User: The target is the UPF0235 protein TM1040_0696 from Rhodobacterales, or possibly one domain of it: MAKPKARDLADLRDLAQPGAQIAVRVTPKAAQNAVLRKRDEIKVLVTTVPEGGKANADVVALLSRALGVSPSRLTLLRGATSRDKVFLVTAP

The starting binder is an antibody Fv: VH: QITLKESGPTLVKPTQTLTLTCTFSGFSLTTPVIGVSWIRQPPGKALEWLASISSSDSKDYNPSLKSRLTVTKDTSKNQVVLTMTNMDPVDTATYYCARESYMEFDYWGQGTLVTVSS VL: DIQMTQSPSSLSTSVGDRVTITCRASQDIYDVLAWYQQKPGKAPKLLIYDASDLHSGVASRFSGSGSGTDFTFTISSLQPEDVATYFCQQGYSTPYTFGQGTKLEIK

Predicted structure:
Amino acid sequence: MAKPKARDLADLRDLAQPGAQIAVRVTPKAAQNAVLRKRDEIKVLVTTVPEGGKANADVVALLSRALGVSPSRLTLLRGATSRDKVFLVTAP
Amino acid sequence: QITLKESGPTLVKPTQTLTLTCTFSGFSLTTPVIGVSWIRQPPGKALEWLASISSSDSKDYNPSLKSRLTVTKDTSKNQVVLTMTNMDPVDTATYYCARESYMEFDYWGQGTLVTVSS
Amino acid sequence: DIQMTQSPSSLSTSVGDRVTITCRASQDIYDVLAWYQQKPGKAPKLLIYDASDLHSGVASRFSGSGSGTDFTFTISSLQPEDVATYFCQQGYSTPYTFGQGTKLEIK
Repeated sequence: MAKPKARDLADLRDLAQPGAQIAVRVTPKAAQNAVLRKRDEIKVLVTTVPEGGKANADVVALLSRALGVSPSRLTLLRGATSRDKVFLVTAP
Repeated sequence: QITLKESGPTLVKPTQTLTLTCTFSGFSLTTPVIGVSWIRQPPGKALEWLASISSSDSKDYNPSLKSRLTVTKDTSKNQVVLTMTNMDPVDTATYYCARESYMEFDYWGQGTLVTVSS
Repeated sequence: DIQMTQSPSSLSTSVGDRVTITCRASQDIYDVLAWYQQKPGKAPKLLIYDASDLHSGVASRFSGSGSGTDFTFTISSLQPEDVATYFCQQGYSTPYTFGQGTKLEIK
């Protein structure tokens, strides 16, 4: 995935403590990839259609970049087939 | 079933402080990223967002009114309270509380008309 | 503050007609736009979120499209119960702001 533009990727580095649970709402088939934030509300916009694991992989890629952690540190806790997902930030 | 209901005075004199309570059921402010917002609508005019409070006790205020607004919550009572100081006749409006979920308002109370008049 | 401009401000049309309402944001709000229906004396009801997604229990004749600054709300076939005022709302940036509304009536 190409590096997103600064305006399209909210800074979530303050949320990246090990053990943190990050709740997001995913918008598939969006016009562009983005991570948007208002306080603790986070939207992840992906251009990918909701097809099995493809949308989830793009969500992890965008969210991990916004958090400043490797994608392997994000574990999906809830919402495998839902737009409302919760990820765990694991220890390094 | 999610419901919200506004309560408080319907008539307030200029300069007084308005206190409104939102009592809700069918959800709790212990759920992550759920919030309650206050929104008002002057008669015949557009909706105006006033304030939000989230499950994490994070608060946000309309900057044009920030010095006059306070929002608090009592999670155990499923209540959110709005206080608005120095009321003026231009503040006459129907005041709503609504559940905020990911930057939109999916459930609203019936609203309460607050008239500010001598 | 992000200004939301709706068009038209009022509309009178016939049962069965296609209705189109537009909303323009003063800056890019991505897909973070909701549409509400408000009947006289009642609170708004959420119809559409994220520009195009139907809220639970909303009839399929309602739809939304657009992203960025230009958004469209459509009723595919107007029903008598759809007489109301319709509002858009941006959720991208606080203060959240609403369009001035479109009053929809039946001829």

Where does it sit on the target?

Expert: The site centres on the target strands carrying R25, T27, L36, K38, E41 and K43, and on the loop formed by R39 and D40. Around them lie the A30 to Q32 loop, R83 in another loop, and the helical R7 and D8.

All structures and binding effects here are computed predictions, not measurements. Binder residues are marked HC for heavy chain or LC for light chain and numbered sequentially along each chain; unmarked residues are the target's.

User: The first step combines LC D50R, LC D53F and LC Y96F. What happens?

Expert: In CDR-L2, LC D50 hydrogen-bonds to T27 and forms a salt bridge with K43, while LC D53 pairs with R83. LC Y96, in CDR-L3, only grazes K38 and E41. The modelled interface deteriorates sharply, and no reliable pose emerges. Removing acids and adding an arginine beside basic target residues probably hurts, but the replacements cannot be judged separately.

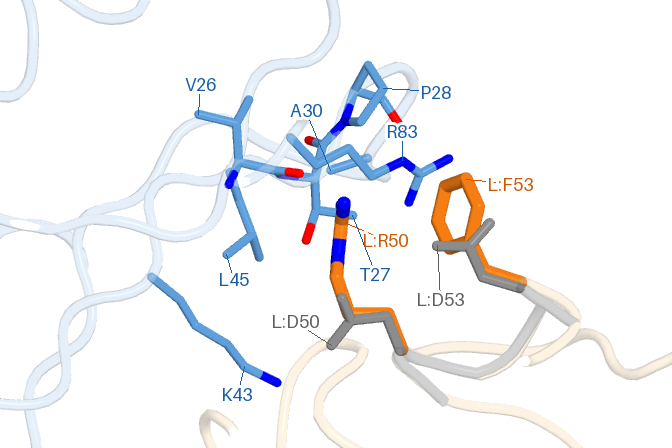
LC D50R and LC D53F overlaid on the earlier pose near T27, K43 and R83, with old side chains gray, new ones orange and target residues blue. Only one of the repeated predictions is pictured each time, with dashes for its possible hydrogen bonds; a bond that most other predictions lack is treated as absent in the text.

User: What about HC E100D?

Expert: HC E100, in CDR-H3, rests against E41 despite their shared negative charge. Shortening it makes the modelled interface deteriorate severely, leaving the binder's placement uncertain. Since aspartate keeps the charge, glutamate's reach or its effect on loop shape may matter, though the contacts do not settle this.

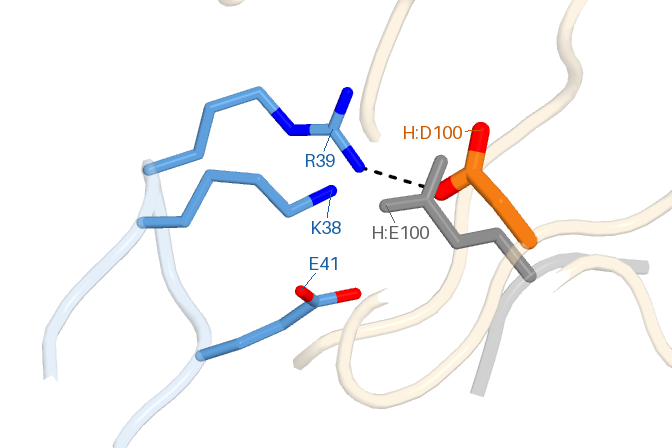
HC E100D beside target K38, R39 and E41.

User: How does HC D60Q fare?

Expert: HC D60, in CDR-H2, lies against R39 and forms a salt bridge with it. The modelled interface deteriorates greatly, with no dependable pose to inspect. Glutamine can hydrogen-bond but has no charge to offer arginine, so the lost pairing is the likely cause.

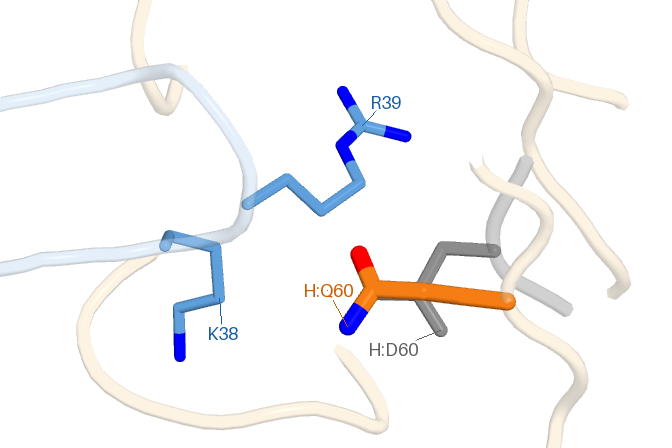
HC D60Q with target K38 and R39.

User: And LC Y30D?

Expert: LC Y30, in CDR-L1, hydrogen-bonds to R7 and D8 and nestles against D8, Q32, A34, L36 and L45. Here the modelled interface deteriorates steeply, and the binder cannot be placed with confidence. A small charged group is presumably a poor substitute for a ring covering this partly hydrophobic patch.

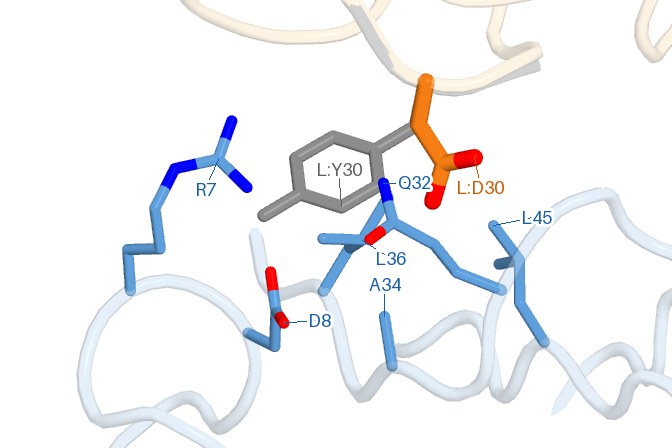
LC Y30D overlaid on the earlier pose, among target R7, D8, A34, L36 and L45.

User: What does HC S101N do?

Expert: HC S101, in CDR-H3, makes only glancing contact with R25. With asparagine, the modelled interface deteriorates badly and no trustworthy pose remains. So faint a contact does not explain the result; the loop may have little room for a larger side chain.

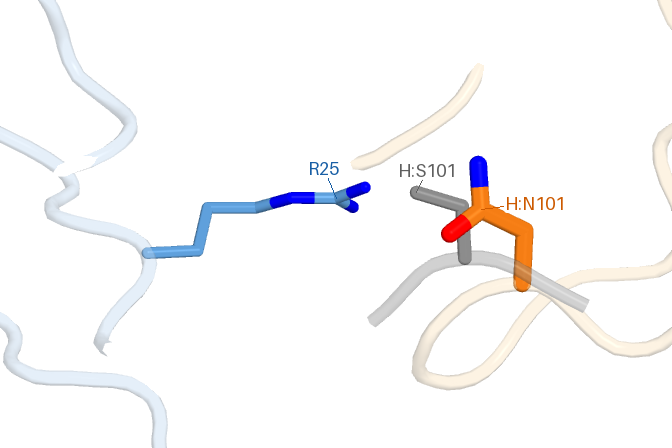
HC S101N next to target R25.

User: What happens with HC S58K?

Expert: HC S58, in CDR-H2, sits against R39. The modelled interface improves, and this variant replaces the start as the baseline.

The lysine still touches R39 and adds a salt bridge with D40. Nearby, HC S52 gains contact with R39, and HC S56 gains a backbone hydrogen bond to D40. Reaching that acid with a long, positive side chain seems to outweigh bringing a like charge close to R37.

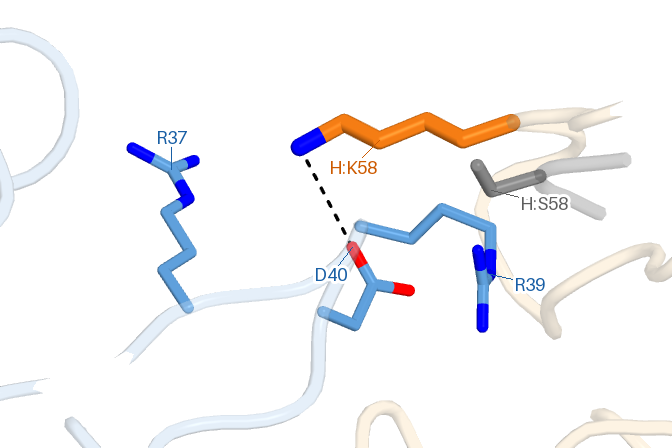
HC S58K with target R37, R39 and D40.

User: On that baseline, what about HC Y102Q?

Expert: HC Y102, in CDR-H3, lies along V24, R25, I42 and K43 in the starting model, with a backbone hydrogen bond to K43. The modelled interface deteriorates drastically, and the pose becomes unreliable. Glutamine could make the same backbone bond, which suggests that the ring's broad packing surface is what is missed.

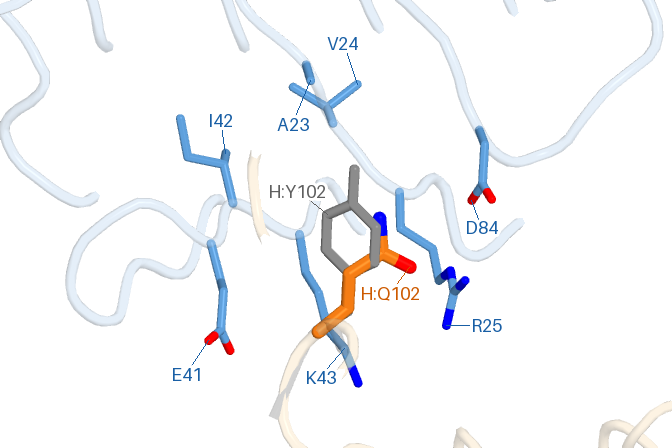
HC Y102Q overlaid on the earlier pose, by target V24, R25, I42 and K43.

User: How about LC D53G?

Expert: This removes the side chain that forms the salt bridge with R83. The modelled interface deteriorates. Glycine makes no consistent target contact, and HC S52 loses R39 while HC M103 loses L36. HC V33 gains contact with D40 and E41, and LC D31 with A30, but these apparently do not make up for releasing R83. Glycine may also loosen the loop.

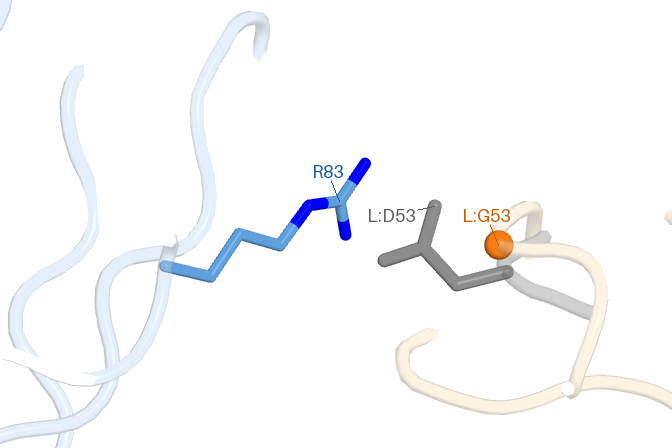
LC D53G and target R83.

User: The next step combines HC K59W, HC D60W and LC Y96W. What is predicted?

Expert: All of them sit near R39: HC K59 in CDR-H2 brushes it, HC D60 forms its salt bridge, and LC Y96 hydrogen-bonds to it in this baseline. The modelled interface deteriorates heavily, without a credible pose. Losing the acid fits the HC D60Q result, but the bulky tryptophans may also crowd the loop, so no single replacement takes the blame.

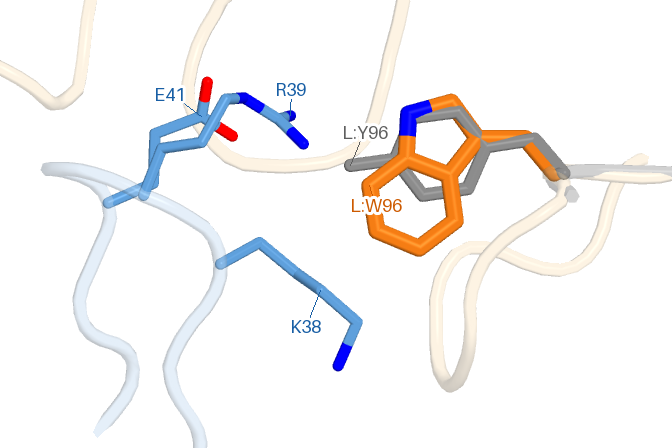
LC Y96W overlaid on the earlier pose, near target K38, R39 and E41.

User: What does LC Y30N give?

Expert: In the baseline, the tyrosine hydrogen-bonds to D8 and contacts D8, Q32, A34 and L45. The modelled interface deteriorates by a wide margin, and the binder's position is unresolved. Neutral asparagine fares poorly, as aspartate does, pointing to the missing ring more than to charge.

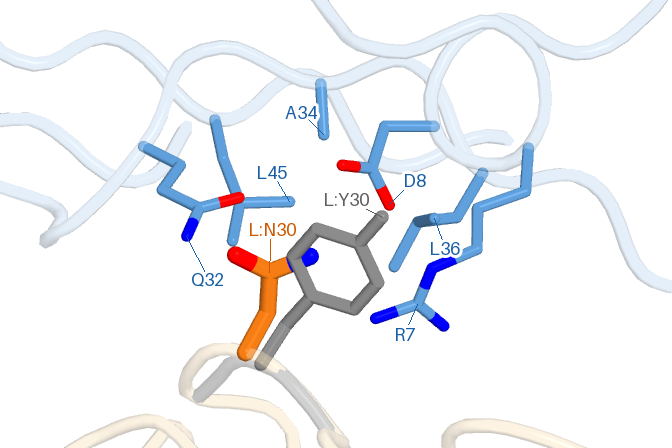
LC Y30N among target D8, Q32, A34 and L45.

User: And HC K58W?

Expert: HC K58 leans on R39 and pairs with D40, close to R37. With tryptophan there, the modelled interface deteriorates strongly. The ring still touches R39, but the salt bridge is gone, as are the hydrogen bond from HC S54 to D40 and the contacts of HC S52 with R39 and HC V33 with A23. Bulk apparently cannot stand in for charge here, and may disturb the neighbours.

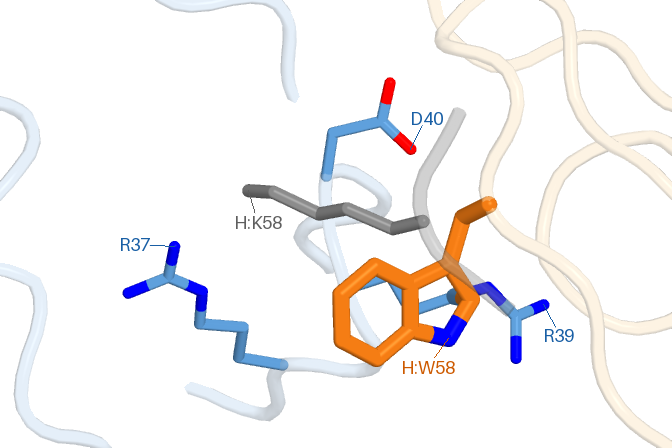
HC K58W with target R37, R39 and D40.

User: What about LC D31E?

Expert: LC D31, in CDR-L1, only skims T27, A30, A31 and L45. The modelled interface improves, so LC D31E joins HC S58K in the baseline. Glutamate settles against A30 and hydrogen-bonds to the backbone of A31. With the charge unchanged, the extra methylene probably supplies the reach to this loop.

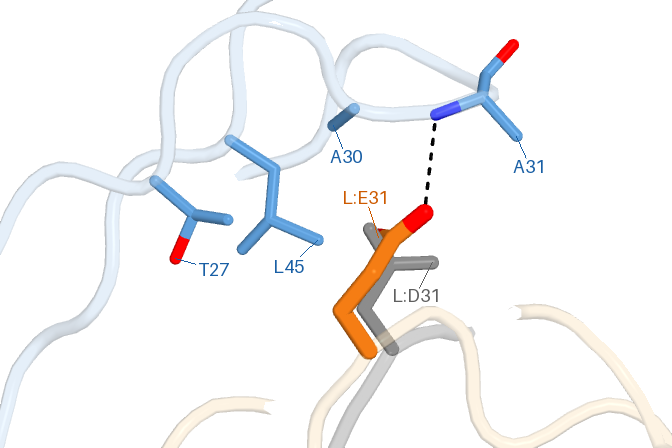
LC D31E near target T27, A30, A31 and L45.

User: How do HC V33G, LC D53T and LC Y96D do together?

Expert: In the baseline, HC V33 in CDR-H1 touches A23, LC D53 pairs with R83, and LC Y96 hydrogen-bonds to R39. This step improves the modelled interface, and all three replacements enter the baseline.

LC D96 forms a salt bridge with K38, LC T53 rests against R83 and hydrogen-bonds to it, and HC G33 hardly reaches D40 and E41. HC S101 gains a hydrogen bond to R25, LC D50 now packs against T27, and a backbone hydrogen bond to K38 passes from LC Y92 to LC G91. HC S52 loses R39, and HC Y102 loses I42.

The new charge pair may help, and threonine keeps a hold on R83 that glycine lacks, but no variant isolates any of these replacements.

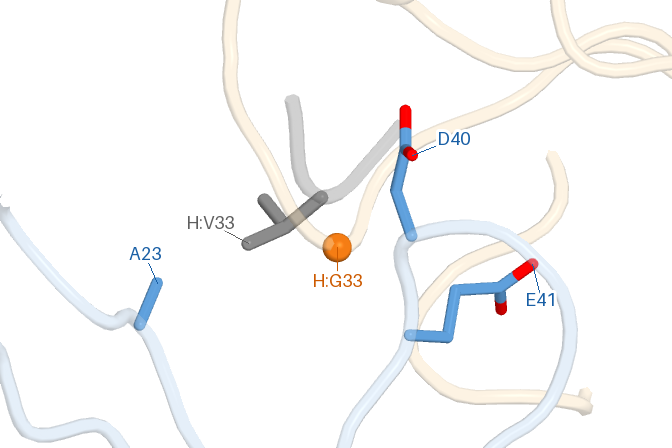
HC V33G with target A23, D40 and E41.

User: What follows from LC D50H?

Expert: LC D50 touches and hydrogen-bonds to T27, and has its salt bridge with K43. With histidine, the modelled interface deteriorates. The ring contacts R25, T27 and K43 and hydrogen-bonds to T27 and K43, but the salt bridge disappears and the framework residue LC Y49 loses contact with R25. A negative charge beside K43 seems worth more than the added packing.

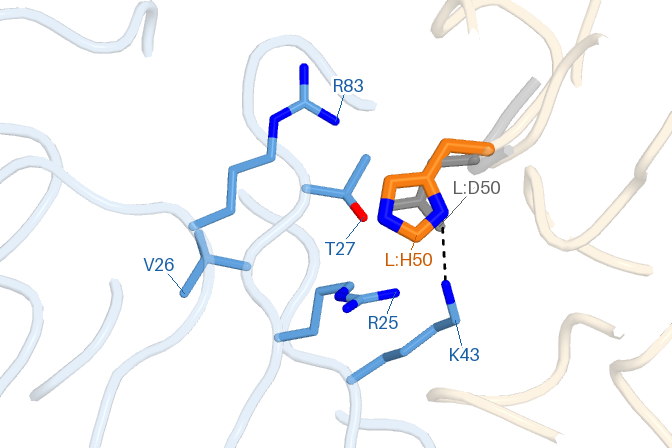
LC D50H beside target R25, T27 and K43.

User: And HC Y102F?

Expert: The tyrosine now lies against V24 and R25, with backbone hydrogen bonds to E41 and K43. The modelled interface is essentially unchanged, and the baseline keeps tyrosine. Phenylalanine preserves those contacts and also touches A23. Taken with HC Y102Q, this suggests that the ring matters and the hydroxyl is dispensable.

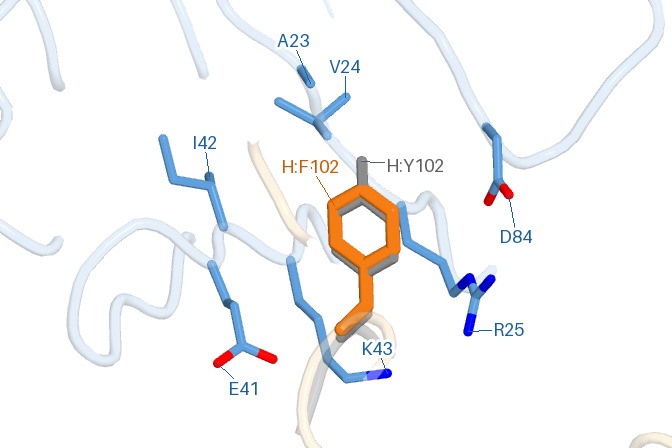
HC Y102F by target A23, V24, R25, E41 and K43.

User: What does HC M103H do?

Expert: HC M103, in CDR-H3, fits among L36, R37, K38, E41 and K43, with a backbone hydrogen bond to E41. The modelled interface deteriorates. Histidine trades these contacts for a hydrogen bond to R25.

Contacts around the target loop also shift. HC W49 and HC S52 engage R39, and HC K58 presses on D40 and leaves R37, while HC S55 loses its hydrogen bond to D40 and HC S56 its backbone bond there. Flexible, nonpolar methionine probably fits between the target's side chains as a rigid, polar ring cannot.

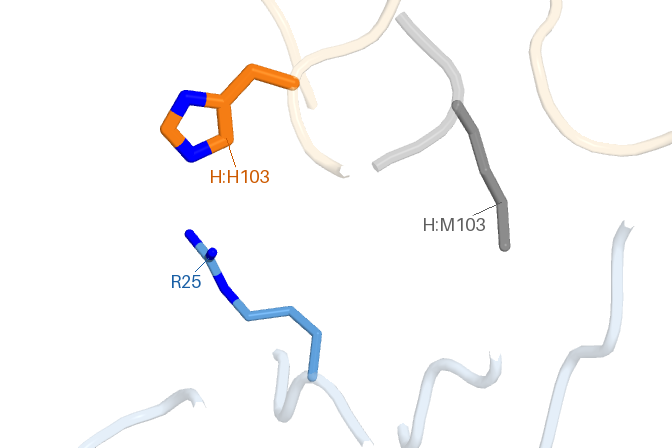
HC M103H near target R25, with the old binder overlaid on the new pose.

User: Which design ranks highest overall?

Expert: The one carrying HC V33G, HC S58K, LC D31E, LC D53T and LC Y96D. Its modelled interface improves greatly on the start and is predicted with confidence.

Its sequence is: VH: QITLKESGPTLVKPTQTLTLTCTFSGFSLTTPGIGVSWIRQPPGKALEWLASISSSDKKDYNPSLKSRLTVTKDTSKNQVVLTMTNMDPVDTATYYCARESYMEFDYWGQGTLVTVSS VL: DIQMTQSPSSLSTSVGDRVTITCRASQDIYEVLAWYQQKPGKAPKLLIYDASTLHSGVASRFSGSGSGTDFTFTISSLQPEDVATYFCQQGYSTPDTFGQGTKLEIK

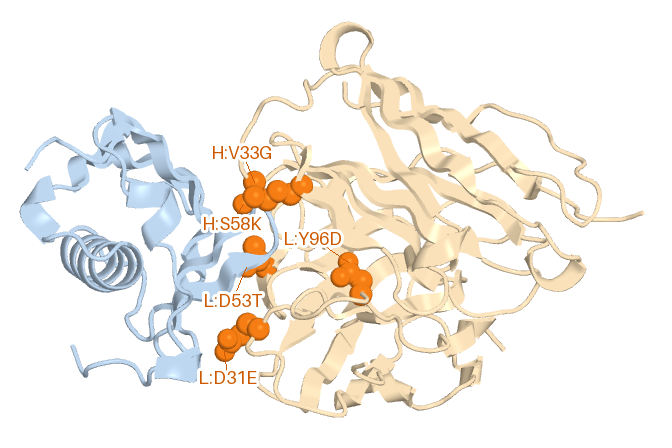
The whole final complex, with the target pale blue, the binder pale orange and side chains that differ from the start as orange spheres.

User: What does this target want from a binder?

Expert: The predictions favor aromatic and nonpolar packing surrounded by matched charges. The packing comes from tyrosine at LC 30 over A34, L36 and L45, tyrosine or phenylalanine at HC 102 against V24 and R25, and methionine at HC 103.

They favor acids facing the basic residues, with HC D60 and HC E100 at R39 and LC D50 at K43, and a lysine at HC 58 facing D40. Length appears to count too: glutamate outranks aspartate at HC 100 and LC 31, and serine outranks asparagine at HC 101. LC D96 at K38, LC T53 at R83 and HC G33 are supported only as a set.

The predictions argue against exchanging the rings at LC 30 and HC 102 or the methionine for polar side chains, putting neutral or bulky residues in place of the charges at HC 58, HC 60 and LC 50, and leaving R83 without a partner.